Sequence variants of a minibinder against an actinomycete kinase

The target is a kinase from Actinomycetes.

Target sequence: MTIEIPPSFAELLSNRHADPLLTREFPRHGTSGTEWLEALPRLLTKALNRWELTVDDADPGYIRTGNTAVVIDVLKGKKPAVLKLSWPFMEGAFEHLALREWDGVGAVRLEAAEPRDYALLLERLDHRRSLAGESILDACEVIGTLINTLDRPASPKFQTIAGRSKRWEDEFAGEHPRVPRRLLTQAGSHLKDLVADLKDETVDGTRLIHTDLHDTNVLTPLEPGRGNWLAIDPQAVAGEPAFAVAPMVWNRAEETAHSYNARNHVRMRADIISDVAGLDEERVRVWTFVRLVQNAVWAANENDEDGLTRYIFLAKMFAQ

Starting binder sequence: SETEEEREELWQKVIDYVKKHDIDVNEDQLRELFDKNFPDIKKVKENFDETIHLLFALSIIKYE

The two are predicted to dock like this:
Amino acid sequence: MTIEIPPSFAELLSNRHADPLLTREFPRHGTSGTEWLEALPRLLTKALNRWELTVDDADPGYIRTGNTAVVIDVLKGKKPAVLKLSWPFMEGAFEHLALREWDGVGAVRLEAAEPRDYALLLERLDHRRSLAGESILDACEVIGTLINTLDRPASPKFQTIAGRSKRWEDEFAGEHPRVPRRLLTQAGSHLKDLVADLKDETVDGTRLIHTDLHDTNVLTPLEPGRGNWLAIDPQAVAGEPAFAVAPMVWNRAEETAHSYNARNHVRMRADIISDVAGLDEERVRVWTFVRLVQNAVWAANENDEDGLTRYIFLAKMFAQ
Amino acid sequence: SETEEEREELWQKVIDYVKKHDIDVNEDQLRELFDKNFPDIKKVKENFDETIHLLFALSIIKYE
Repeated sequence: MTIEIPPSFAELLSNRHADPLLTREFPRHGTSGTEWLEALPRLLTKALNRWELTVDDADPGYIRTGNTAVVIDVLKGKKPAVLKLSWPFMEGAFEHLALREWDGVGAVRLEAAEPRDYALLLERLDHRRSLAGESILDACEVIGTLINTLDRPASPKFQTIAGRSKRWEDEFAGEHPRVPRRLLTQAGSHLKDLVADLKDETVDGTRLIHTDLHDTNVLTPLEPGRGNWLAIDPQAVAGEPAFAVAPMVWNRAEETAHSYNARNHVRMRADIISDVAGLDEERVRVWTFVRLVQNAVWAANENDEDGLTRYIFLAKMFAQ
Repeated sequence: SETEEEREELWQKVIDYVKKHDIDVNEDQLRELFDKNFPDIKKVKENFDETIHLLFALSIIKYE
């Protein structure tokens, strides 16, 4: 089975190197984006056969791509579903665990999974209706509500923010000539303080966190009785809910650019979400800063010039 | 020898974690995945916390 991959997605994946923790010696497809794309027809055929699916090409948008995955409308018999095939990377390994834990409450339902192939069979949602179509105020209120709805104890199978923090500290301490050194130093210092509170249990760091909860990752369900908004595409980790706010800050770059006071605007987003979700506004702001600097480092490493500029700009809006 | 002893020490840490948290896994399957997936002890030692949880996430074969 062959599907047509948009050239922009192929180009994006051509820049993806195999995840170091998922190297060839770690068995489950530490592969480059190019190698994964070459394997994609085989992975698709395998998933279609495994779950007895047919491709549903009734909608011209039946194939969709993001940063790391292709999503394909499928049918199991006559039942609509979505097949998600992801390029393997460390953070993506935990998606199926999180979706299973939420069990369709606040998040898309997981119908089946083959985690070793990064293949998921999901409930079909309305891919044309996300929170991106709502006012910023309404979208932030929904995000804050979803943080509460998705909040639960994380199973011990999830990686933790504290467990990842050593690598993040090392990244901030490393050589990044295109990221202002002052931001890296400040982010490293804040990260240590935030993680100290998780390690000494002053703050509960054992909650299940989506980590990528922005307006385009919240879609309208197609089936009745499923609520109004469901989260998709978690890169889940065990941590504190204050960690969850940053994605809604870095989204909607055009709306940020057109605000008369960008600093007040993006802080307003964080404050609304914090208020609705009952979060400590200071911890939210500091985590948001740390995550923005982390994204700047990532963007520099990926040669994403637009992202690098944007994340540095936003990080300065949250800097002390 | 040194490498083999270090590998068994790491495996014992994995099993201690499984028992401490009552994680539902088949130990024989997990050992096989550990042996096949972590031939490079240096990488495992450098990234142990992240590596062990990946082992758990990828040990689940299917949801049907």

All structures and binding effects described here are computed, and it would take experiments to confirm them.

The first trial changes the binder's F to L at position 38, in a loop, and is predicted to impair binding relative to the starting design, our initial baseline. F38 rests against target F26, whereas with leucine the binder cannot be placed reliably. The aromatic pairing may help anchor this arrangement, and F38 stays.

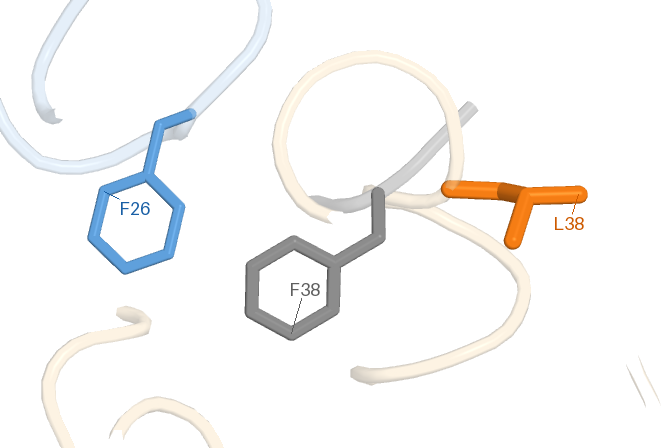
F to L at position 38, overlaid on the earlier pose, with the old side chain gray, the new one orange and target F26 blue. Dashes in these pictures mark polar contacts in a single prediction; some don't hold up in repeat predictions, and the text doesn't count them.

Changing A to V at position 57, in helix 4, is predicted to be neutral. Alanine lies against target A93 and F94, with a backbone hydrogen bond to H96; valine meets M90 and F94 instead. The binder moves, its K36 gaining a salt bridge to target E25 while its N37 and F38 leave target F26. These changes may offset each other, and the baseline stands.

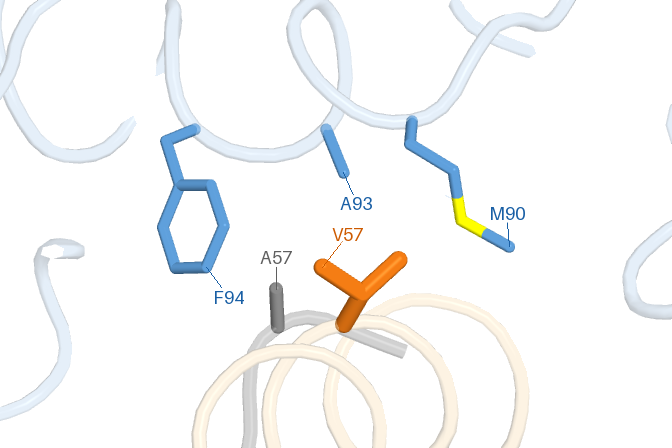
A to V at position 57 near target M90, A93 and F94, with the old binder overlaid on the new pose.

The next trial combines N to Y at position 37 in helix 2, H to Y at position 53 in helix 4 and S to L at loop position 59. It is predicted to be strongly deleterious and is dropped. In the baseline, N37 contacts target F26 and P27, H53 hydrogen bonds to the target backbone at P156 and F158, and S59 grazes target R116. The variant has no dependable placement, and no single mutation can be blamed.

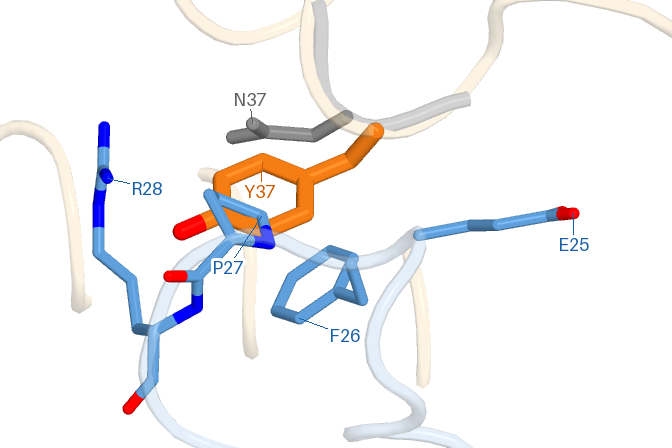
N to Y at position 37, overlaid on the earlier pose beside target E25, F26, P27 and R28.

With I to L at loop position 23, the modelled interface improves, and this becomes the baseline. Both isomers sit against target P156 and K157, so the contacts do not explain the gain.

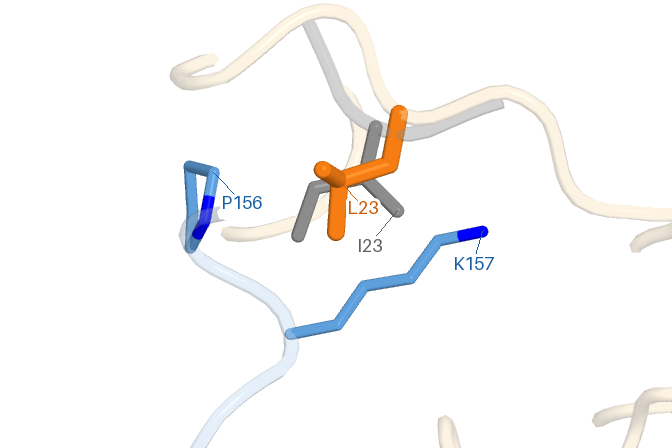
I to L at position 23, with target P156 and K157.

Mutating E to D at position 50, in helix 4, is predicted to impair binding. Aspartate keeps the salt bridge to target R167 and the backbone hydrogen bond to Q159, but loses glutamate's packing against target L21, Q159 and R164. The extra methylene probably supplies useful reach, and E50 is retained.

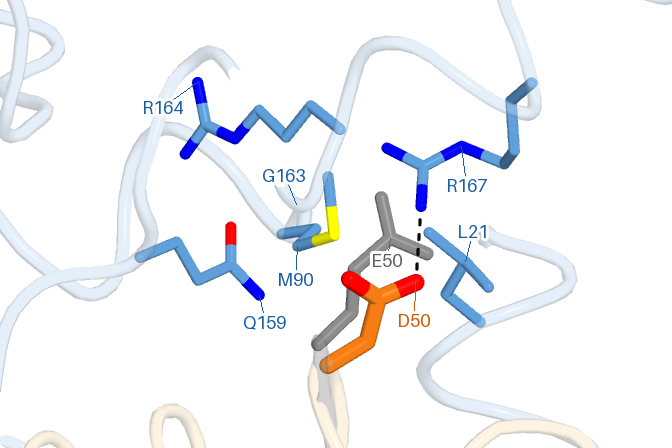
E to D at position 50, with target L21, Q159, R164 and R167.

Another trial brings together K to E at position 13 in helix 1, L back to I at position 23 and L to Q at position 54 in helix 4. This variant is predicted to bind better and becomes the baseline. Position 13 has no persistent target contact in either form, and position 23 keeps its partners. L54 touches target L22, M90 and F94, while the polar glutamine retains only M90. The binder also resettles, losing hydrogen bonds to target Q159 and P156. These losses do not account for the gain, which cannot be assigned to any one mutation.

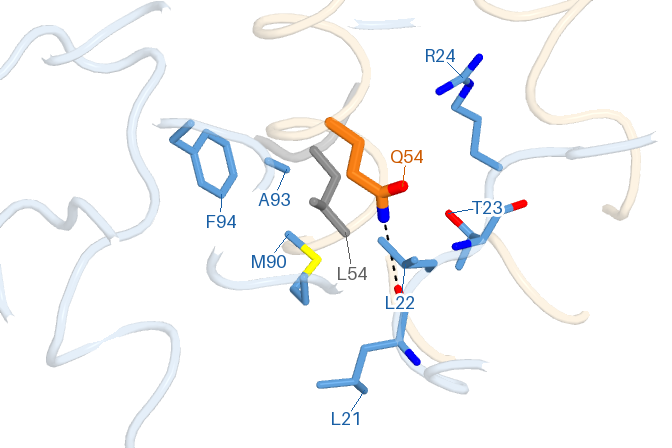
L to Q at position 54, with target L21, L22, T23, M90 and F94.

Substituting F to I at position 56, in helix 4, makes the design far less likely to bind, by the model. The phenyl ring lies against target K157, and without it no convincing complex emerges. A flat ring may cover the lysine's aliphatic stem better than a shorter, branched side chain does. F56 stays.

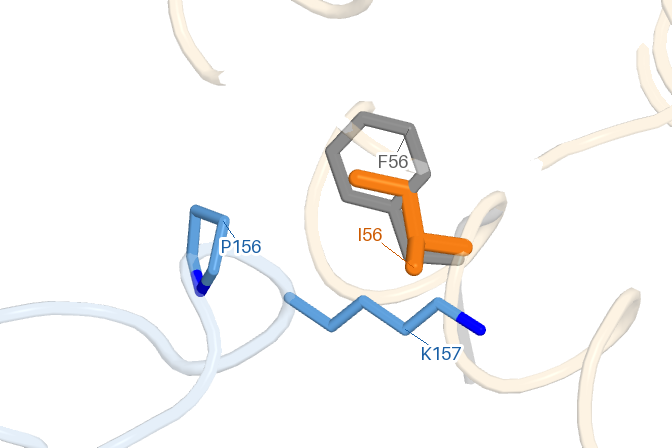
F to I at position 56, overlaid on the earlier pose beside target P156 and K157.

Next come I to V at position 23, F to I at position 38 and E to Q at position 50, which together are predicted to impair binding severely. The binder repositions, with V23 still against target P156 and K157 and I38 reaching target F26. Q50 contacts target L21 and M90 and bonds to the L21 backbone, but the salt bridge to target R167 is gone. Losing that charge pair is a plausible cause, though it is not tested alone. None of these mutations is kept.

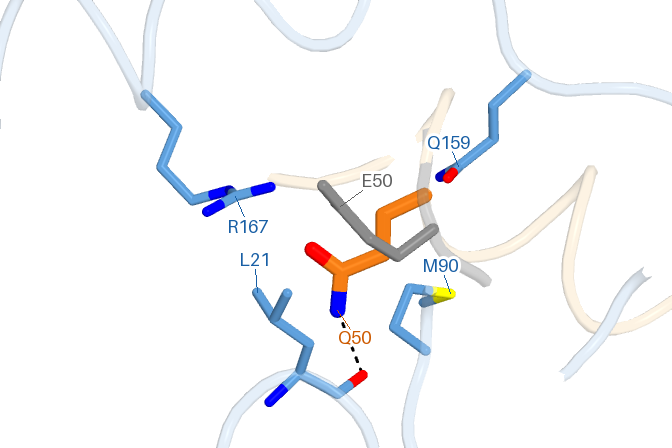
E to Q at position 50, with target L21, M90, Q159 and R167.

The mutation H to M at position 53 is predicted to be highly deleterious. In this baseline the histidine nestles against target F94 and Q159; with methionine, the binder's position becomes uncertain. A flexible thioether apparently cannot stand in for the compact, polar ring, so H53 remains.

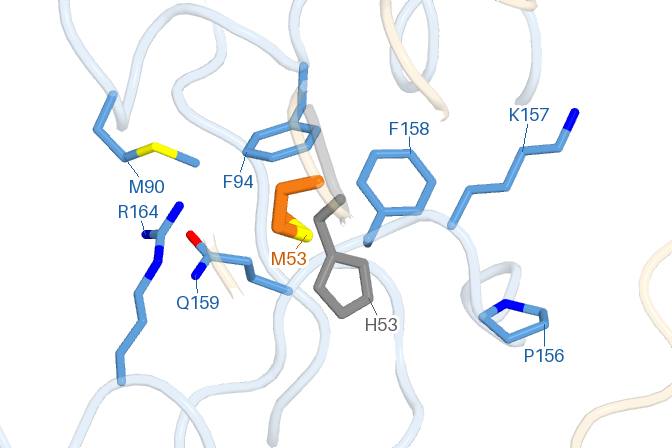
H to M at position 53, overlaid on the earlier pose near target F94, K157, F158 and Q159.

Changing L to Y at position 58, in helix 4, is predicted to be beneficial. Leucine has no lasting target contact in this baseline. Tyrosine reaches target F26, P115 and Y118, hydrogen bonds to Y118, and makes a backbone hydrogen bond to R116. A large ring with a polar tip seems well suited to this partly aromatic patch. Nearby, binder Y63 gains contact with target L110 as binder I60 leaves target P115. Y58 is carried forward.

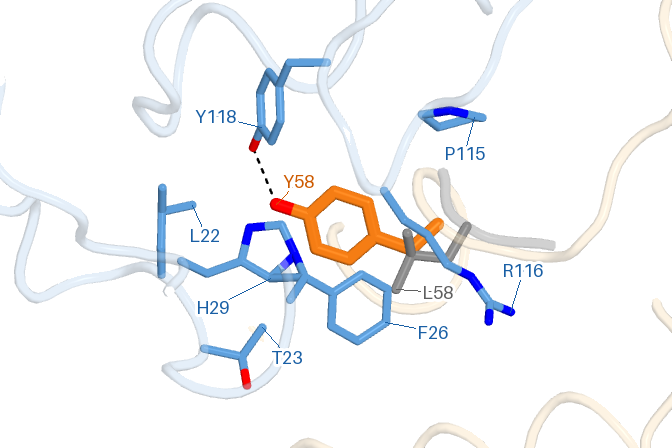
L to Y at position 58, with target F26, P115, R116 and Y118.

With Q to E at position 54, the modelled interface deteriorates sharply. In the current baseline, Q54 hydrogen bonds to the target backbone at L21 and T23. Glutamate still bonds to T23 but loses L21, and the binder's N47 and D49 lose their bonds to target R167 and Q159. The likely trouble is that a carboxylate cannot donate hydrogen bonds and puts charge beside the target's nonpolar L22 and M90. Q54 is kept.

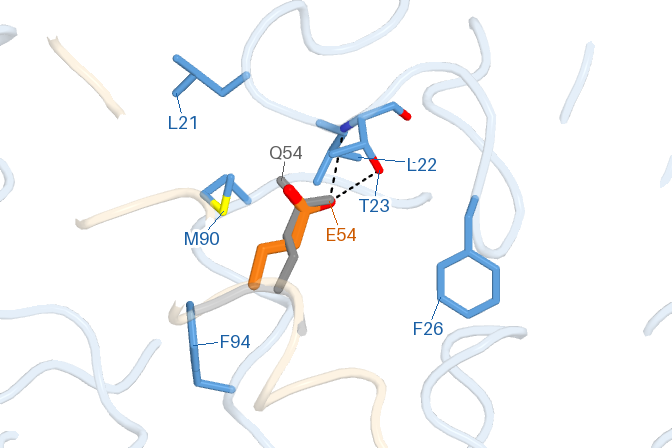
Q to E at position 54, with target L21, L22, T23 and M90.

A change of K to V at position 36, in helix 2, leaves predicted binding about the same. Lysine only brushes target E25 and valine makes no consistent contact, suggesting that this position contributes little here. The baseline is unchanged.

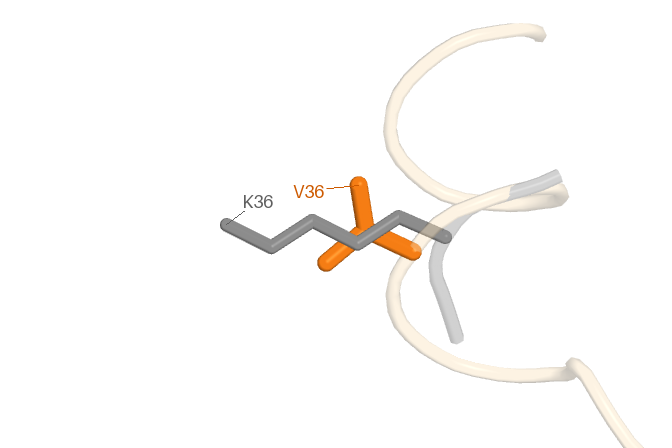
K to V at position 36, with no target residue near enough to draw.

Next door, N to S at position 37 is predicted to bind much worse. The backbone hydrogen bond from N37 to target T23 gives way to simple packing. Binder N47 and D49 again lose their hydrogen bonds, although binder E50 gains one to target Q159. The small substitution appears to disturb polar contacts well beyond its own site, and it is not kept.

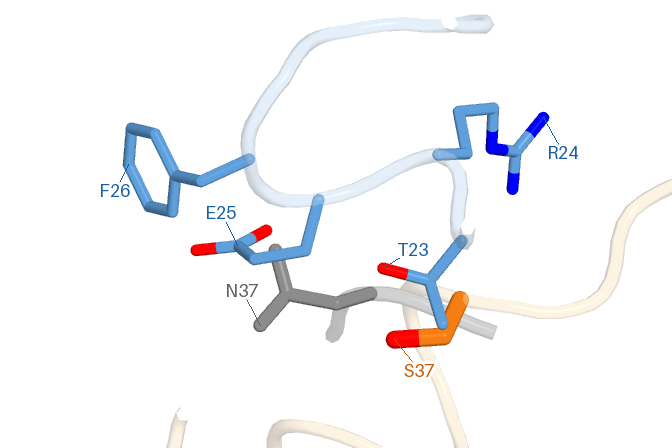
N to S at position 37, with target T23, R24, E25 and F26.

Mutating H to L at position 53 is predicted to impair binding greatly. H53 now fits against target F94 and K157 through Q159, hydrogen bonding to the backbone of K157 and F158. Leucine's side chain cannot make such bonds, and the variant finds no reliable docking. As with methionine, hydrophobic bulk alone seems insufficient, and histidine stays.

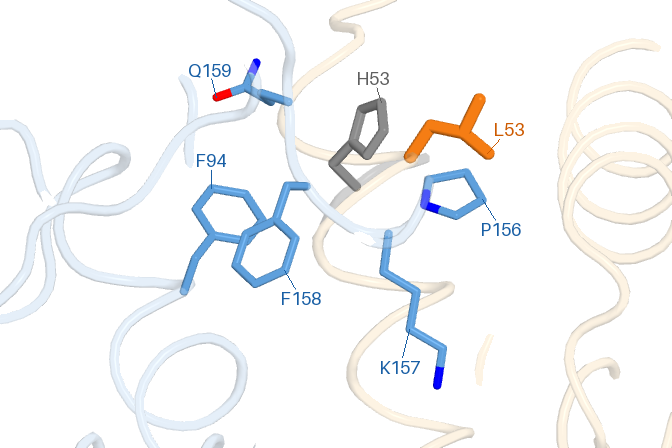
H to L at position 53, overlaid on the earlier pose near target F94 and P156 through Q159.

A combination of L to I at position 33 in helix 2 with F to L at position 48 and D to E at position 49, both in helix 4, is predicted to be very deleterious. Beforehand, L33 skims target R116, F48 has no regular target partner, and D49 hydrogen bonds to target Q159. Afterwards the complex is too uncertain to interpret. Either that bond or the binder's own packing could be affected, and the set is discarded.

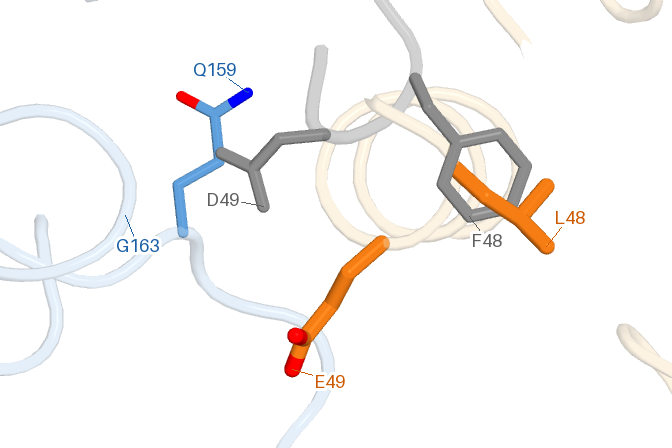
D to E at position 49 and F to L at position 48, with target Q159 and G163.

With Y to M at position 58, the design is much less likely to bind, by the model. Methionine makes only glancing contact with target L21, E25, F26 and M90, giving up tyrosine's packing and its bonds to target R116 and Y118. The binder moves, gaining a salt bridge from its K36 to target E25 but losing the bonds made by its N47 and D49. Together with the leucine result, this suggests that the phenolic ring matters. Y58 stays.

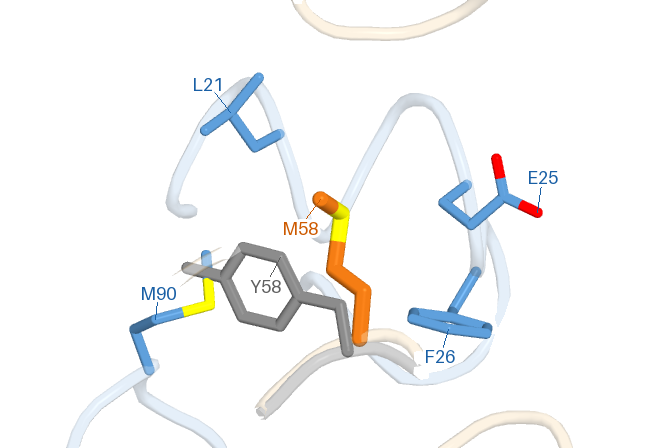
Y to M at position 58 near target L21, E25, F26 and M90, with the old binder overlaid on the new pose.

The best design overall carries K to E at position 13, L to Q at position 54 and L to Y at position 58, with position 23 back at isoleucine. It is predicted to bind far better than the start, and its interface is modelled with confidence.

Final binder sequence: SETEEEREELWQEVIDYVKKHDIDVNEDQLRELFDKNFPDIKKVKENFDETIHQLFAYSIIKYE

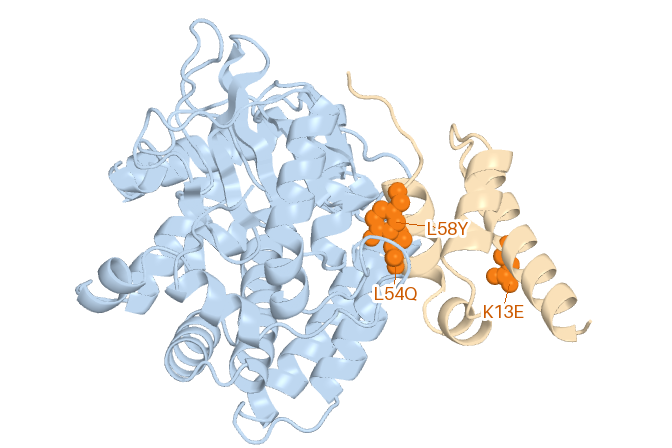
The final complex, with the target pale blue, the binder pale orange and side chains that differ from the start as orange spheres.

Against this target, the predictions favor an interface built around binder helix 4, with side chains that combine packing and polar contacts. They prefer histidine at 53 against the target backbone at K157 and F158, tyrosine at 58 against target F26, P115 and Y118, and phenylalanine at 56 along target K157. Glutamate at 50 offers both reach and a partner for target R167, while at 54 neutral glutamine is much preferred to glutamate beside target L21 and T23. Outside that helix, they favor asparagine at 37 and, at least in the starting design, phenylalanine at 38. Leucine or isoleucine can serve at 23, and valine is tolerated at 36 and 57. The changes they argue against are replacing H53 with a nonpolar side chain, removing the rings at 56 or 58, shortening E50 or N37, and placing a negative charge at 54.